Side-chain swaps in a minibinder against YjcQ

The target was the YjcQ protein of Enterococcus malodoratus, or possibly one domain of it. Its binding site combined a largely hydrophobic patch between helices, a rim of charged residues, and a neighbouring loop leading into a strand.

Target sequence: MNYFNIYKLILDTINNSRPSNFQELLDLIDSSDEVSQIRKDLGDRSSIDFLQEITANLIEDGLVKGRTTGYMDGTLFDIEGLSTSGYLYLEQTKKVGVWDKIKKYAIEEGLEPTPKNISKLIARVAWD

Starting binder, 93 residues: MELEEIIDEVVEKIAKKLVKKKKKAGQKLITQKEIHKGVDKIEEITFKEAKKVDPDVKDLKTPDEVAKKNKAFTPWSLMKKFFAALQREIKKQ

Predicted structure:
């Protein structure tokens, strides 16, 4: 499973296409190679659960502006866009040499590839 | 009646029932577990209704066989429709 590509896909989609909720986000990423791969690996139900958890984590970590509605435990979201931190994270994924180094450090340190952990590594690597 | 029309009707009915149940109980959150239980009901009810009226479904033995032939019945598609229906029901109130 390629967590880095999934985080990038979601942030890029929110930045470019501006879905207002989770269902719209799913419609936008529906045909992507990344989603096709996780659906093969996990099955449909677990893939949606996984994407819900990622999106909730992106909001909680402050990279995506949004909130839950009054009836959802992270399964429906109001999505408002990327924060400044979310935009900066996305820009680092475009720097091929830097991004590969960040991914390597996460693996070497045994860090989960969460946006929070990756953000810490970005600060360490990109700004010497 | 086409499979997709049956899906839409069943999804709407199940979404209304879940939202009403949550409001009656004073609960604001719909969990992933409740979503999956709702989708289970949508699959079961839709399959039973489709077998009665849709020649393409009549001889199929399981919901999975229907999903292999029609992407509208995959869990991916059903969950997206269910989310949309739930959001509509929540906003009515």
């Amino acid at each position: 499973m390629n967590y880095f590509n999934i985080y990038k896909l979601i942030l890029d989609t929110i930045n470019n296409s501006r879905p207002s909720n989770f269902q719209e986000l799913l419609d936008l990423i529906d045909s992507s190679d990344e989603v096709s791969q996780i659906r093969k690996d996990l099955g449909d139900r677990s893939s949606i659960d996984f994407l819900q958890e990622i999106t909730a984590n992106l909001i909680e970590d402050g990279l995506v502006k949004g909130r839950t509605t009054g009836y959802m435990d992270g399964t429906l979201f109001d999505i408002e866009g990327l924060s400044t931190s979310g935009y900066l994270y996305l820009e680092q994924t475009k720097k091929v040499g830097v991004w590969d180094k960040i991914k390597k450090y996460a693996i070497e340190e045994g860090l989960e590839p969460t946006p929070k952990n990756i953000s810490k590594l970005i600060a360490r690597v990109a700004w010497d | 009646m086409e499979l997709e029309e049956i899906i839409d009707e069943v999804v709407e009915k199940i979404a209304k029932k879940l939202v009403k149940k949550k409001k009656k109980a004073g609960q604001k959150l719909i969990t992933q577990k409740e979503i999956h239980k709702g989708v289970d009901k949508i699959e079961e009810i839709t399959f039973k209704e489709a077998k009665k009226v849709d020649p393409d479904v009549k001889d199929l033995k399981t919901p999975d066989e229907v999903a292999k032939k029609n992407k509208a019945f995959t869990p991916w598609s059903l969950m997206k429709k269910f989310f949309a229906a739930l959001q509509r029901e929540i906003k009515k109130q």

Everything said here about structures and binding came from computational prediction rather than measurement.

At the start, the binder's fourth helix laid W76, M79 and F83 across the patch around target F22, L26, I48 and L51. Its second helix surrounded target R45 with H36, V39, D40 and E43, while its loop at positions 28 to 30 ran beside target Y71, M72 and D73. Each step was made on the best design so far, called the baseline, and compared with it. Swaps always name binder residues.

Step 1 combined L29F, D40S and E43D. Binder L29 had rested against target D73, and D40 and E43 had both formed salt bridges with target R45. The swaps rendered the binder much less potent in the prediction. F29 moved to target M72, S40 made only a hydrogen bond to R45, and D43 had no lasting contact. Losing the charge pairing around the arginine was a likely cost, though inseparable from the loop change.

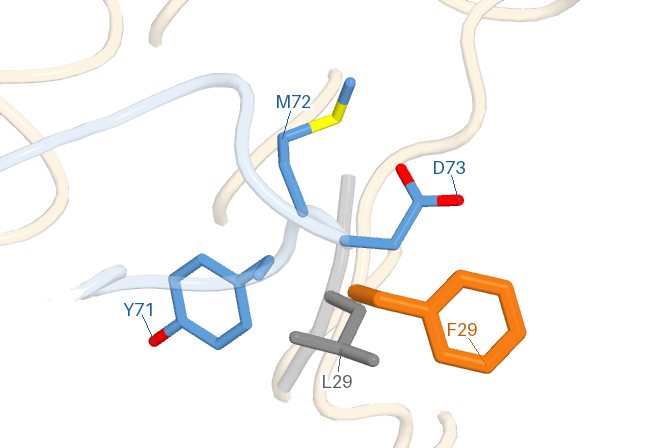
L29F beside target Y71, M72 and D73, with the old side chain gray, the new one orange and target residues blue. Here and below, any dashes link polar atoms that lie close in one sampled model; only those that persist from model to model count as bonds in the text.

Step 2 made the single swap F83Y, where the phenylalanine had touched target F22, L26, I48 and L76. Predicted affinity showed an improvement over the baseline, and Y83 was carried forward. The tyrosine gave up L26 but added target Q52 and T75, while binder Q87 gained hydrogen bonds to target T69 and the F77 backbone. A ring with a polar tip probably suited this boundary between hydrophobic and polar surface.

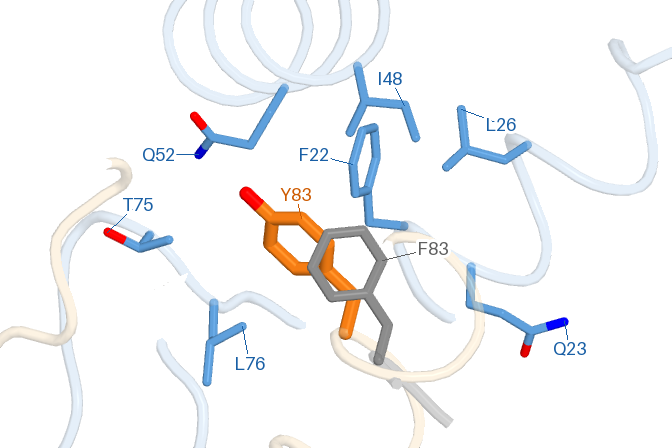
F83Y among target F22, L26, I48, Q52, T75 and L76.

Step 3 brought Q27S, I30P and K91R. Binder Q27 had grazed target Y71 and M72, I30 had touched M72 and made a backbone hydrogen bond to target T75, and K91 had met target T69 and D78. Predicted binding worsened greatly. P30 kept the T75 bond and R91 the D78 salt bridge, but their packing against M72 and T69 disappeared, and S27 had no stable partner. Thinner packing along the target's loop may have been responsible.

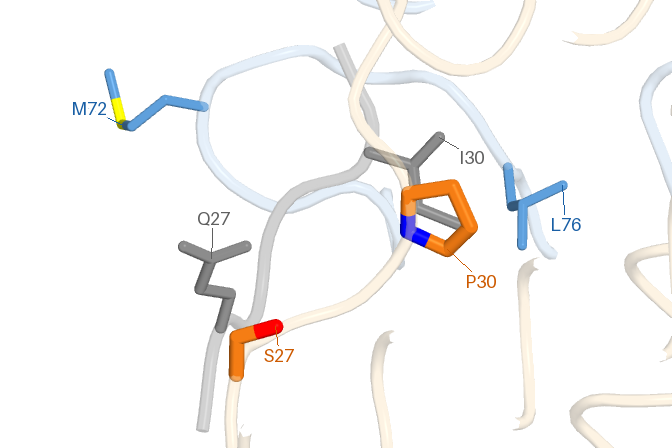
I30P and Q27S near target M72 and L76.

Step 4 tried Q27R, H36F and L86F. Binder Q27 lay at the fringe of the target's loop, H36 had hydrogen-bonded to target R45 and D49, and L86 had brushed target L76. This variant lost a great deal of predicted affinity. R27 paired with target D73, F36 lay against target R45 and I48, and F86 found no steady contact. The binder shifted, and its Q32 let go of target D49 and Q52. Phenylalanine cannot replace histidine's side-chain hydrogen bond, which may have unsettled the second helix.

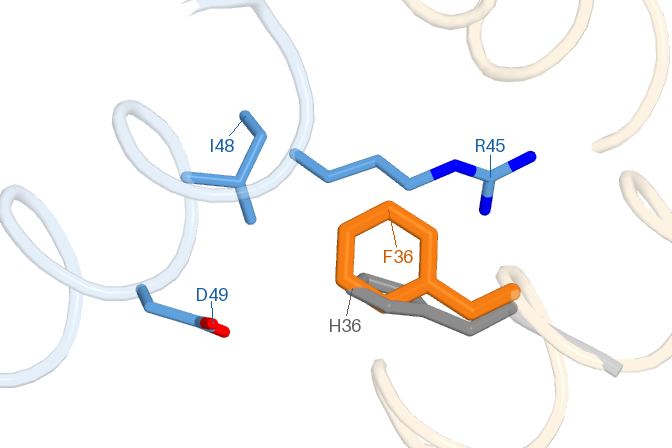
H36F near target R45, I48 and D49, with the old binder laid onto the new pose.

Step 5 combined Q32L, M79G and K91H. Binder Q32 had hydrogen-bonded to target D49 and Q52, M79 had covered target R45 and I48, and K91 had paired with target D78. For this variant, predicted binding deteriorated sharply. The binder could not be placed reliably, so no new contacts could be read. Removing hydrogen-bonding groups, hydrophobic bulk and a charge together plausibly left too little to hold it.

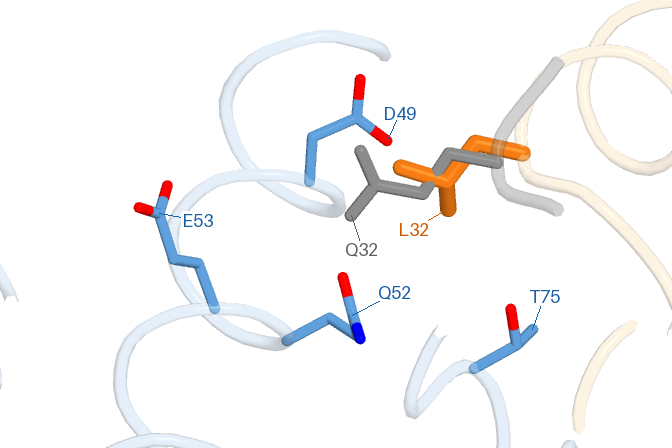
Q32L with target D49, Q52, E53 and T75.

Step 6 introduced K23I, A84G and Q87N. Binder K23 had skimmed target Y71, A84 had touched target Q23, and Q87 had hydrogen-bonded to target T69, D78 and the F77 backbone. With these swapped in, the design ended up a stronger predicted binder, and all three entered the baseline. I23 had no steady contact, G84 hardly reached Q23, and N87 held only T69, while binder W76 gained packing against target D30. Smaller side chains may have let the fourth helix settle better, but the contacts did not clearly explain the gain or single out a swap.

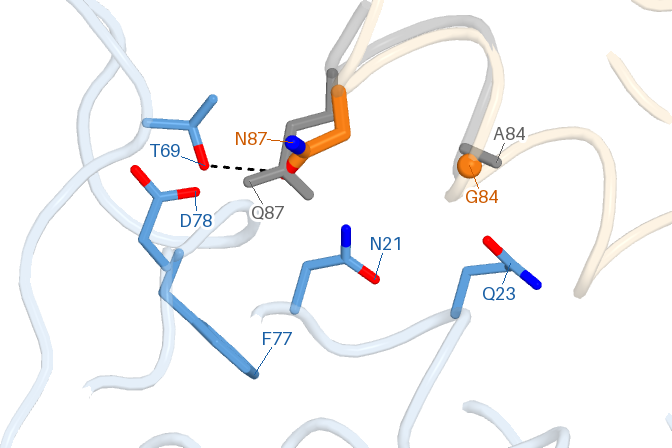
Q87N and A84G near target N21, Q23, T69, F77 and D78.

Step 7 tried Y83W, K91N and Q93V. Binder Y83 had touched target F22, I48, Q52, T75 and L76, K91 had paired with target D78, and Q93 had grazed target Y71. The swaps rendered the binder less potent in the model. V93 settled against Y71, but W83 retained only F22 and Q52, and N91 lost the salt bridge. The larger ring may have fitted poorly, although the missing charge could also have mattered.

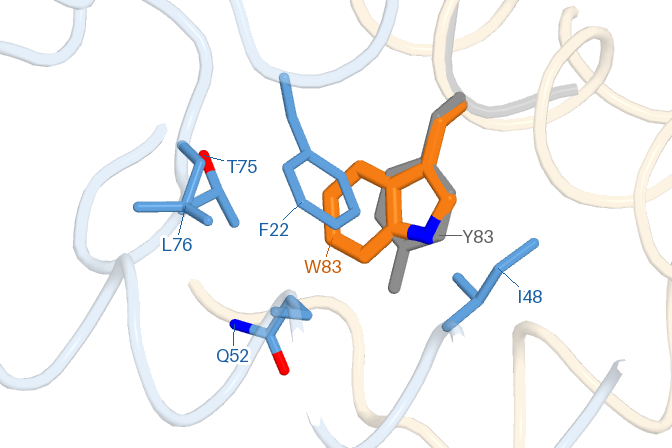
Y83W among target F22, I48, Q52, T75 and L76.

Step 8 was T74H, at a binder loop residue in faint contact with target R39 and D44. Computed affinity showed no real departure from the baseline, and the swap was not kept. H74 hydrogen-bonded to R39, while binder W76 lost its packing against target D30. The two may have cancelled, or the new bond may have been worth little in competition with water.

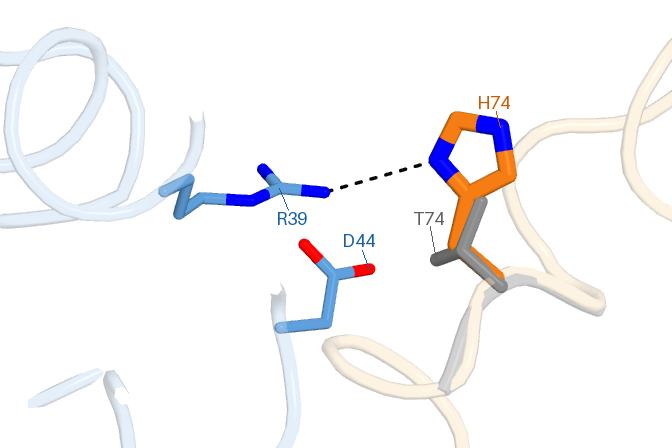
T74H beside target R39 and D44.

Step 9 combined I30V, L86F and K91A. The backbone of binder I30 had bonded to target T75, L86 had brushed target L76, and K91 had engaged target T69 and D78. The predicted verdict was that binding worsened. V30 scarcely met T75, neither F86 nor A91 held a contact, and the backbone bond between binder K28 and target D73 vanished. The grip on the target's loop and strand seemed to have loosened at several points.

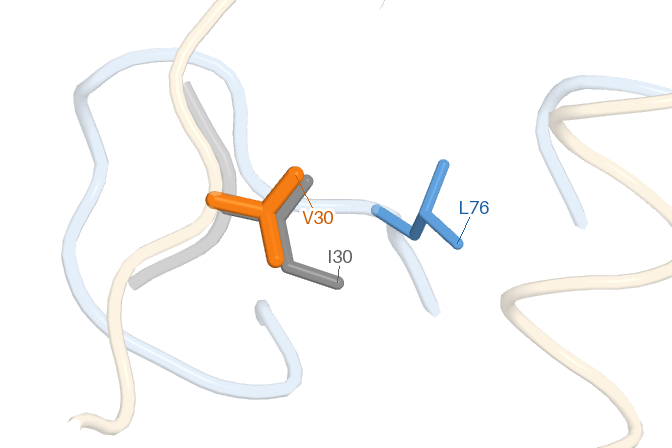
I30V near target L76.

Step 10 was K28S, where the lysine had made a backbone-to-backbone hydrogen bond with target D73. The variant roughly kept its predicted affinity, and the baseline stood. S28 preserved that bond and added another to D73, and binder H36 gained one to target R45. Since the original contact used the main chain, the lysine side chain was probably dispensable.

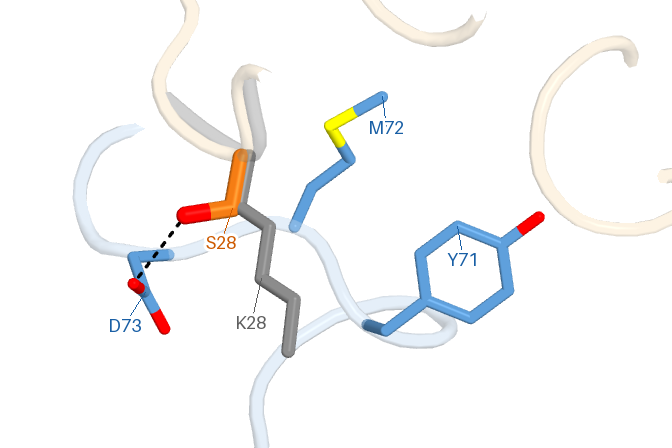
K28S beside target Y71, M72 and D73.

Step 11 brought K28F, V39E and P75S. Binder K28 had bonded to target D73, V39 had leaned on target R45, and P75 on target D44. For this variant, binding was expected to deteriorate severely. E39 formed a salt bridge with R45, but F28 traded its backbone bond for contact with target Y71, and S75 only grazed D44 and R45. Another acid beside an already paired arginine apparently could not offset the losses.

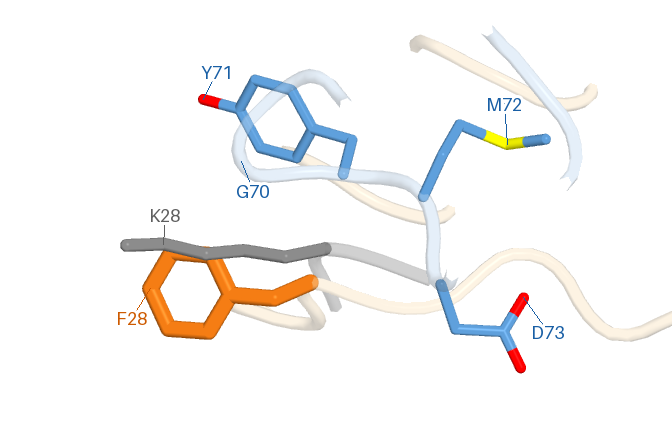
K28F near target G70, Y71, M72 and D73.

Step 12 was Y83F, restoring the original residue where tyrosine had reached from target F22 and I48 to Q52, T75 and L76. With phenylalanine back, the design ended up a weaker predicted binder. The ring touched target Q23 and L26 instead of Q52 and T75, and hydrogen bonds from binder K28 and N87 to the target's loop were lost. Together with step 2, this suggested that the hydroxyl helped seat the binder toward that loop.

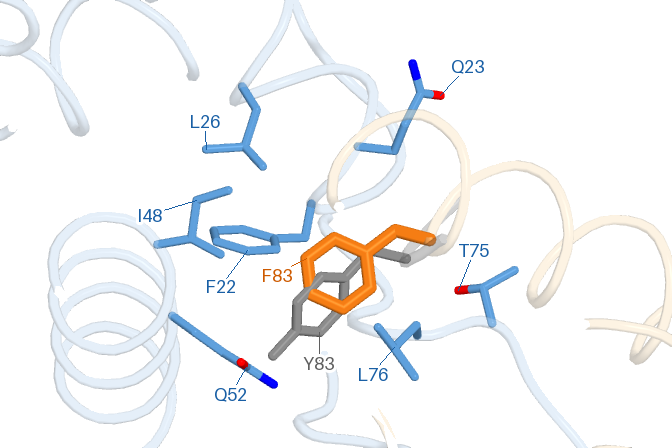
Y83F among target F22, Q23, L26, I48, Q52, T75 and L76.

Step 13 made the swap P75K, early in the fourth helix, where proline had sat against target D44. It rendered the binder far less potent in the prediction. K75 found no lasting partner, despite a charge opposite to that of D44. The binder shifted, losing hydrogen bonds to target D73, T75 and Q52. Compact, rigid proline probably both started the helix and fitted the surface, consistent with serine's weaker contact in step 11.

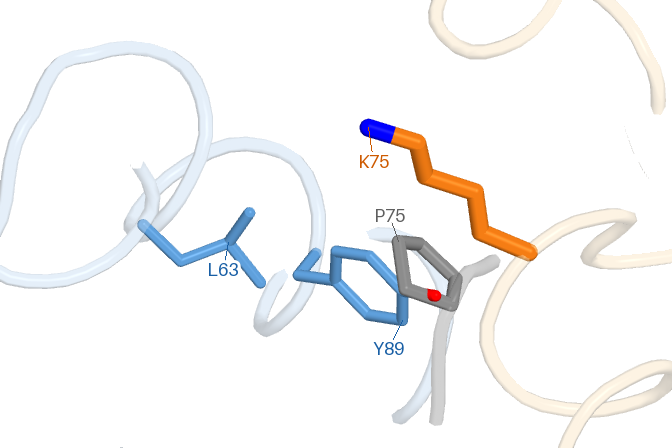
P75K with target L63 and Y89, the old binder laid onto the new pose.

Step 14 combined L29K, W76F and I90V. Binder L29 had skimmed the target's loop, W76 had sat among the target's helices with a hydrogen bond to D30, and I90 had touched target T69, M72 and L76. Predicted affinity stayed about level with the baseline, and the swaps were not adopted. F76 kept most contacts, losing target L26 and the D30 hydrogen bond, while V90 lost L76 and K29 remained peripheral. Aromatic packing at position 76 perhaps mattered more than the indole's hydrogen bond.

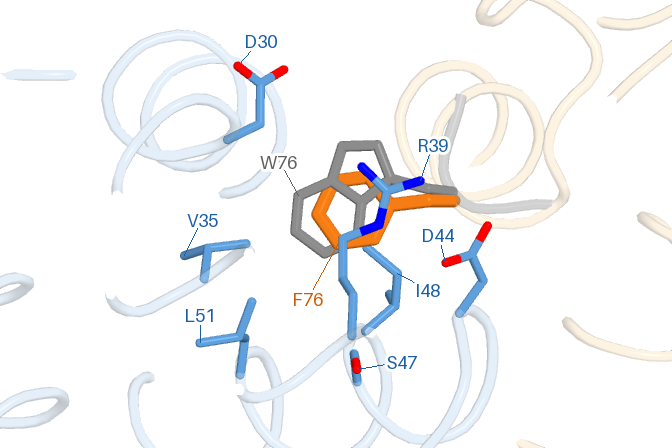
W76F among target D30, V35, R39, D44, S47, I48 and L51.

Step 15 tried I35L, V39R and I90M. Binder I35 had grazed target T75, V39 had touched target R45, and I90 had lain against target T69, M72 and L76. Modelled binding worsened greatly. L35 had no steady contact, R39 put a positive charge next to R45, and M90 moved to target Y71. The binder's backbone bonds to target D73 and T75 also went. Charge repulsion was a plausible contributor, though it was not tested alone.

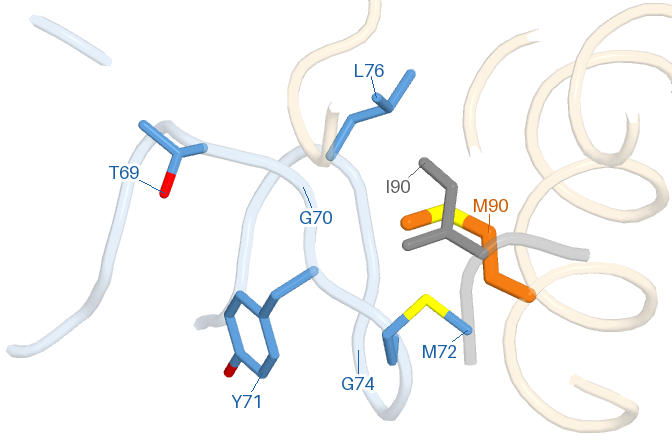
I90M near target T69, Y71, M72 and L76.

Step 16 combined K22L, H36F and D40Y. Binder K22 had brushed target M72, H36 had bonded to target R45 and D49, and D40 had paired with R45. The variant lost much of its predicted affinity, and no dependable arrangement of the complex emerged. As in steps 1 and 4, polar partners of R45 or D49 had been removed, which suggested that this region needed them.

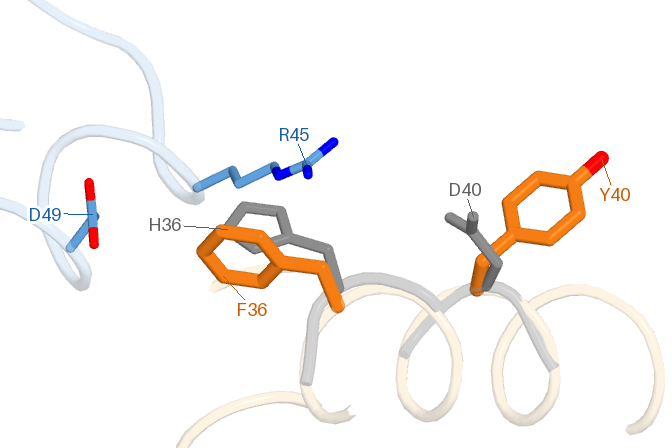
H36F and D40Y with target R45 and D49.

Step 17 was G84K, where glycine had only just reached target Q23. For this variant, computed binding deteriorated steeply. K84 lay against Q23 and formed a salt bridge with target D27, but binder K80 lost its packing on D27. The binder's loop also exchanged its bonds to target D73 and T75 for one to M72. The long side chain probably disturbed the wider fit by more than its salt bridge repaid.

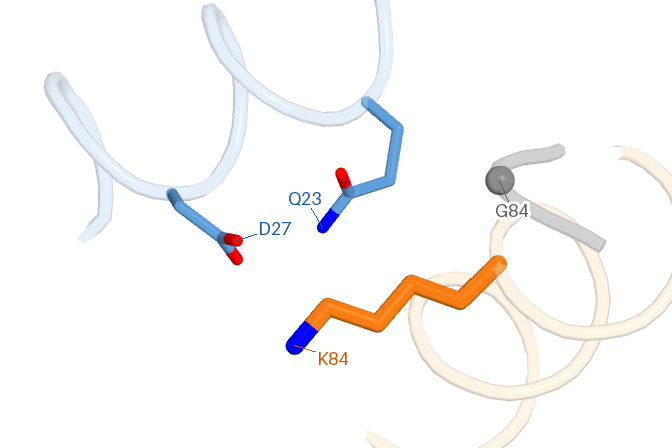
G84K beside target Q23 and D27.

The best design overall was the baseline from step 6, carrying K23I, F83Y, A84G and Q87N. It was predicted to bind far better than the start, and its interface was modelled with confidence.

Final binder: MELEEIIDEVVEKIAKKLVKKKIKAGQKLITQKEIHKGVDKIEEITFKEAKKVDPDVKDLKTPDEVAKKNKAFTPWSLMKKFYGALNREIKKQ

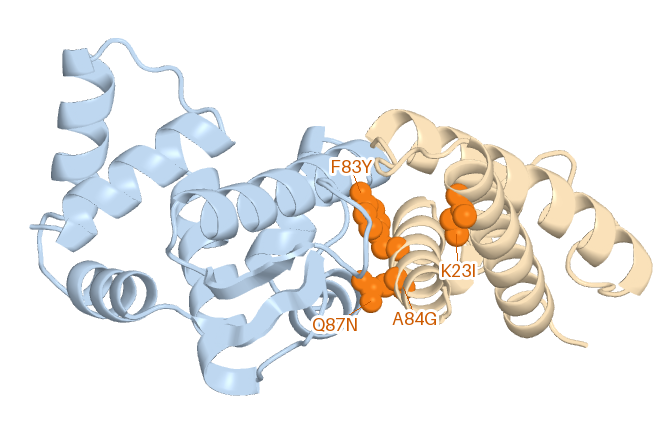
The final complex, with the target pale blue, the binder pale orange and side chains that differ from the start as orange spheres.

The predictions favored a binder whose fourth helix covered the hydrophobic patch with an aromatic residue at 76, methionine at 79 and tyrosine at 83, with proline at 75 and a very small residue at 84. Single swaps supported the choices at 75, 83 and 84, while the others rested on contacts and combined swaps. On the second helix, they favored the acids D40 and E43 and a small hydrophobic V39 around target R45, with binder Q32 and H36 supplying hydrogen bonds to target Q52 and D49. The target's loop and strand were best held by backbone bonds from binder positions 28 and 30, a polar N87, a branched hydrophobic residue at 90, and K91 opposite target D78.

The predictions disfavored lysine at binder position 75 or 84, and combinations that charged position 39, stripped polar groups from the second helix or broke the loop's backbone bonds. An added salt bridge or hydrogen bond was no assurance of better predicted binding, especially when existing contacts were lost along the way.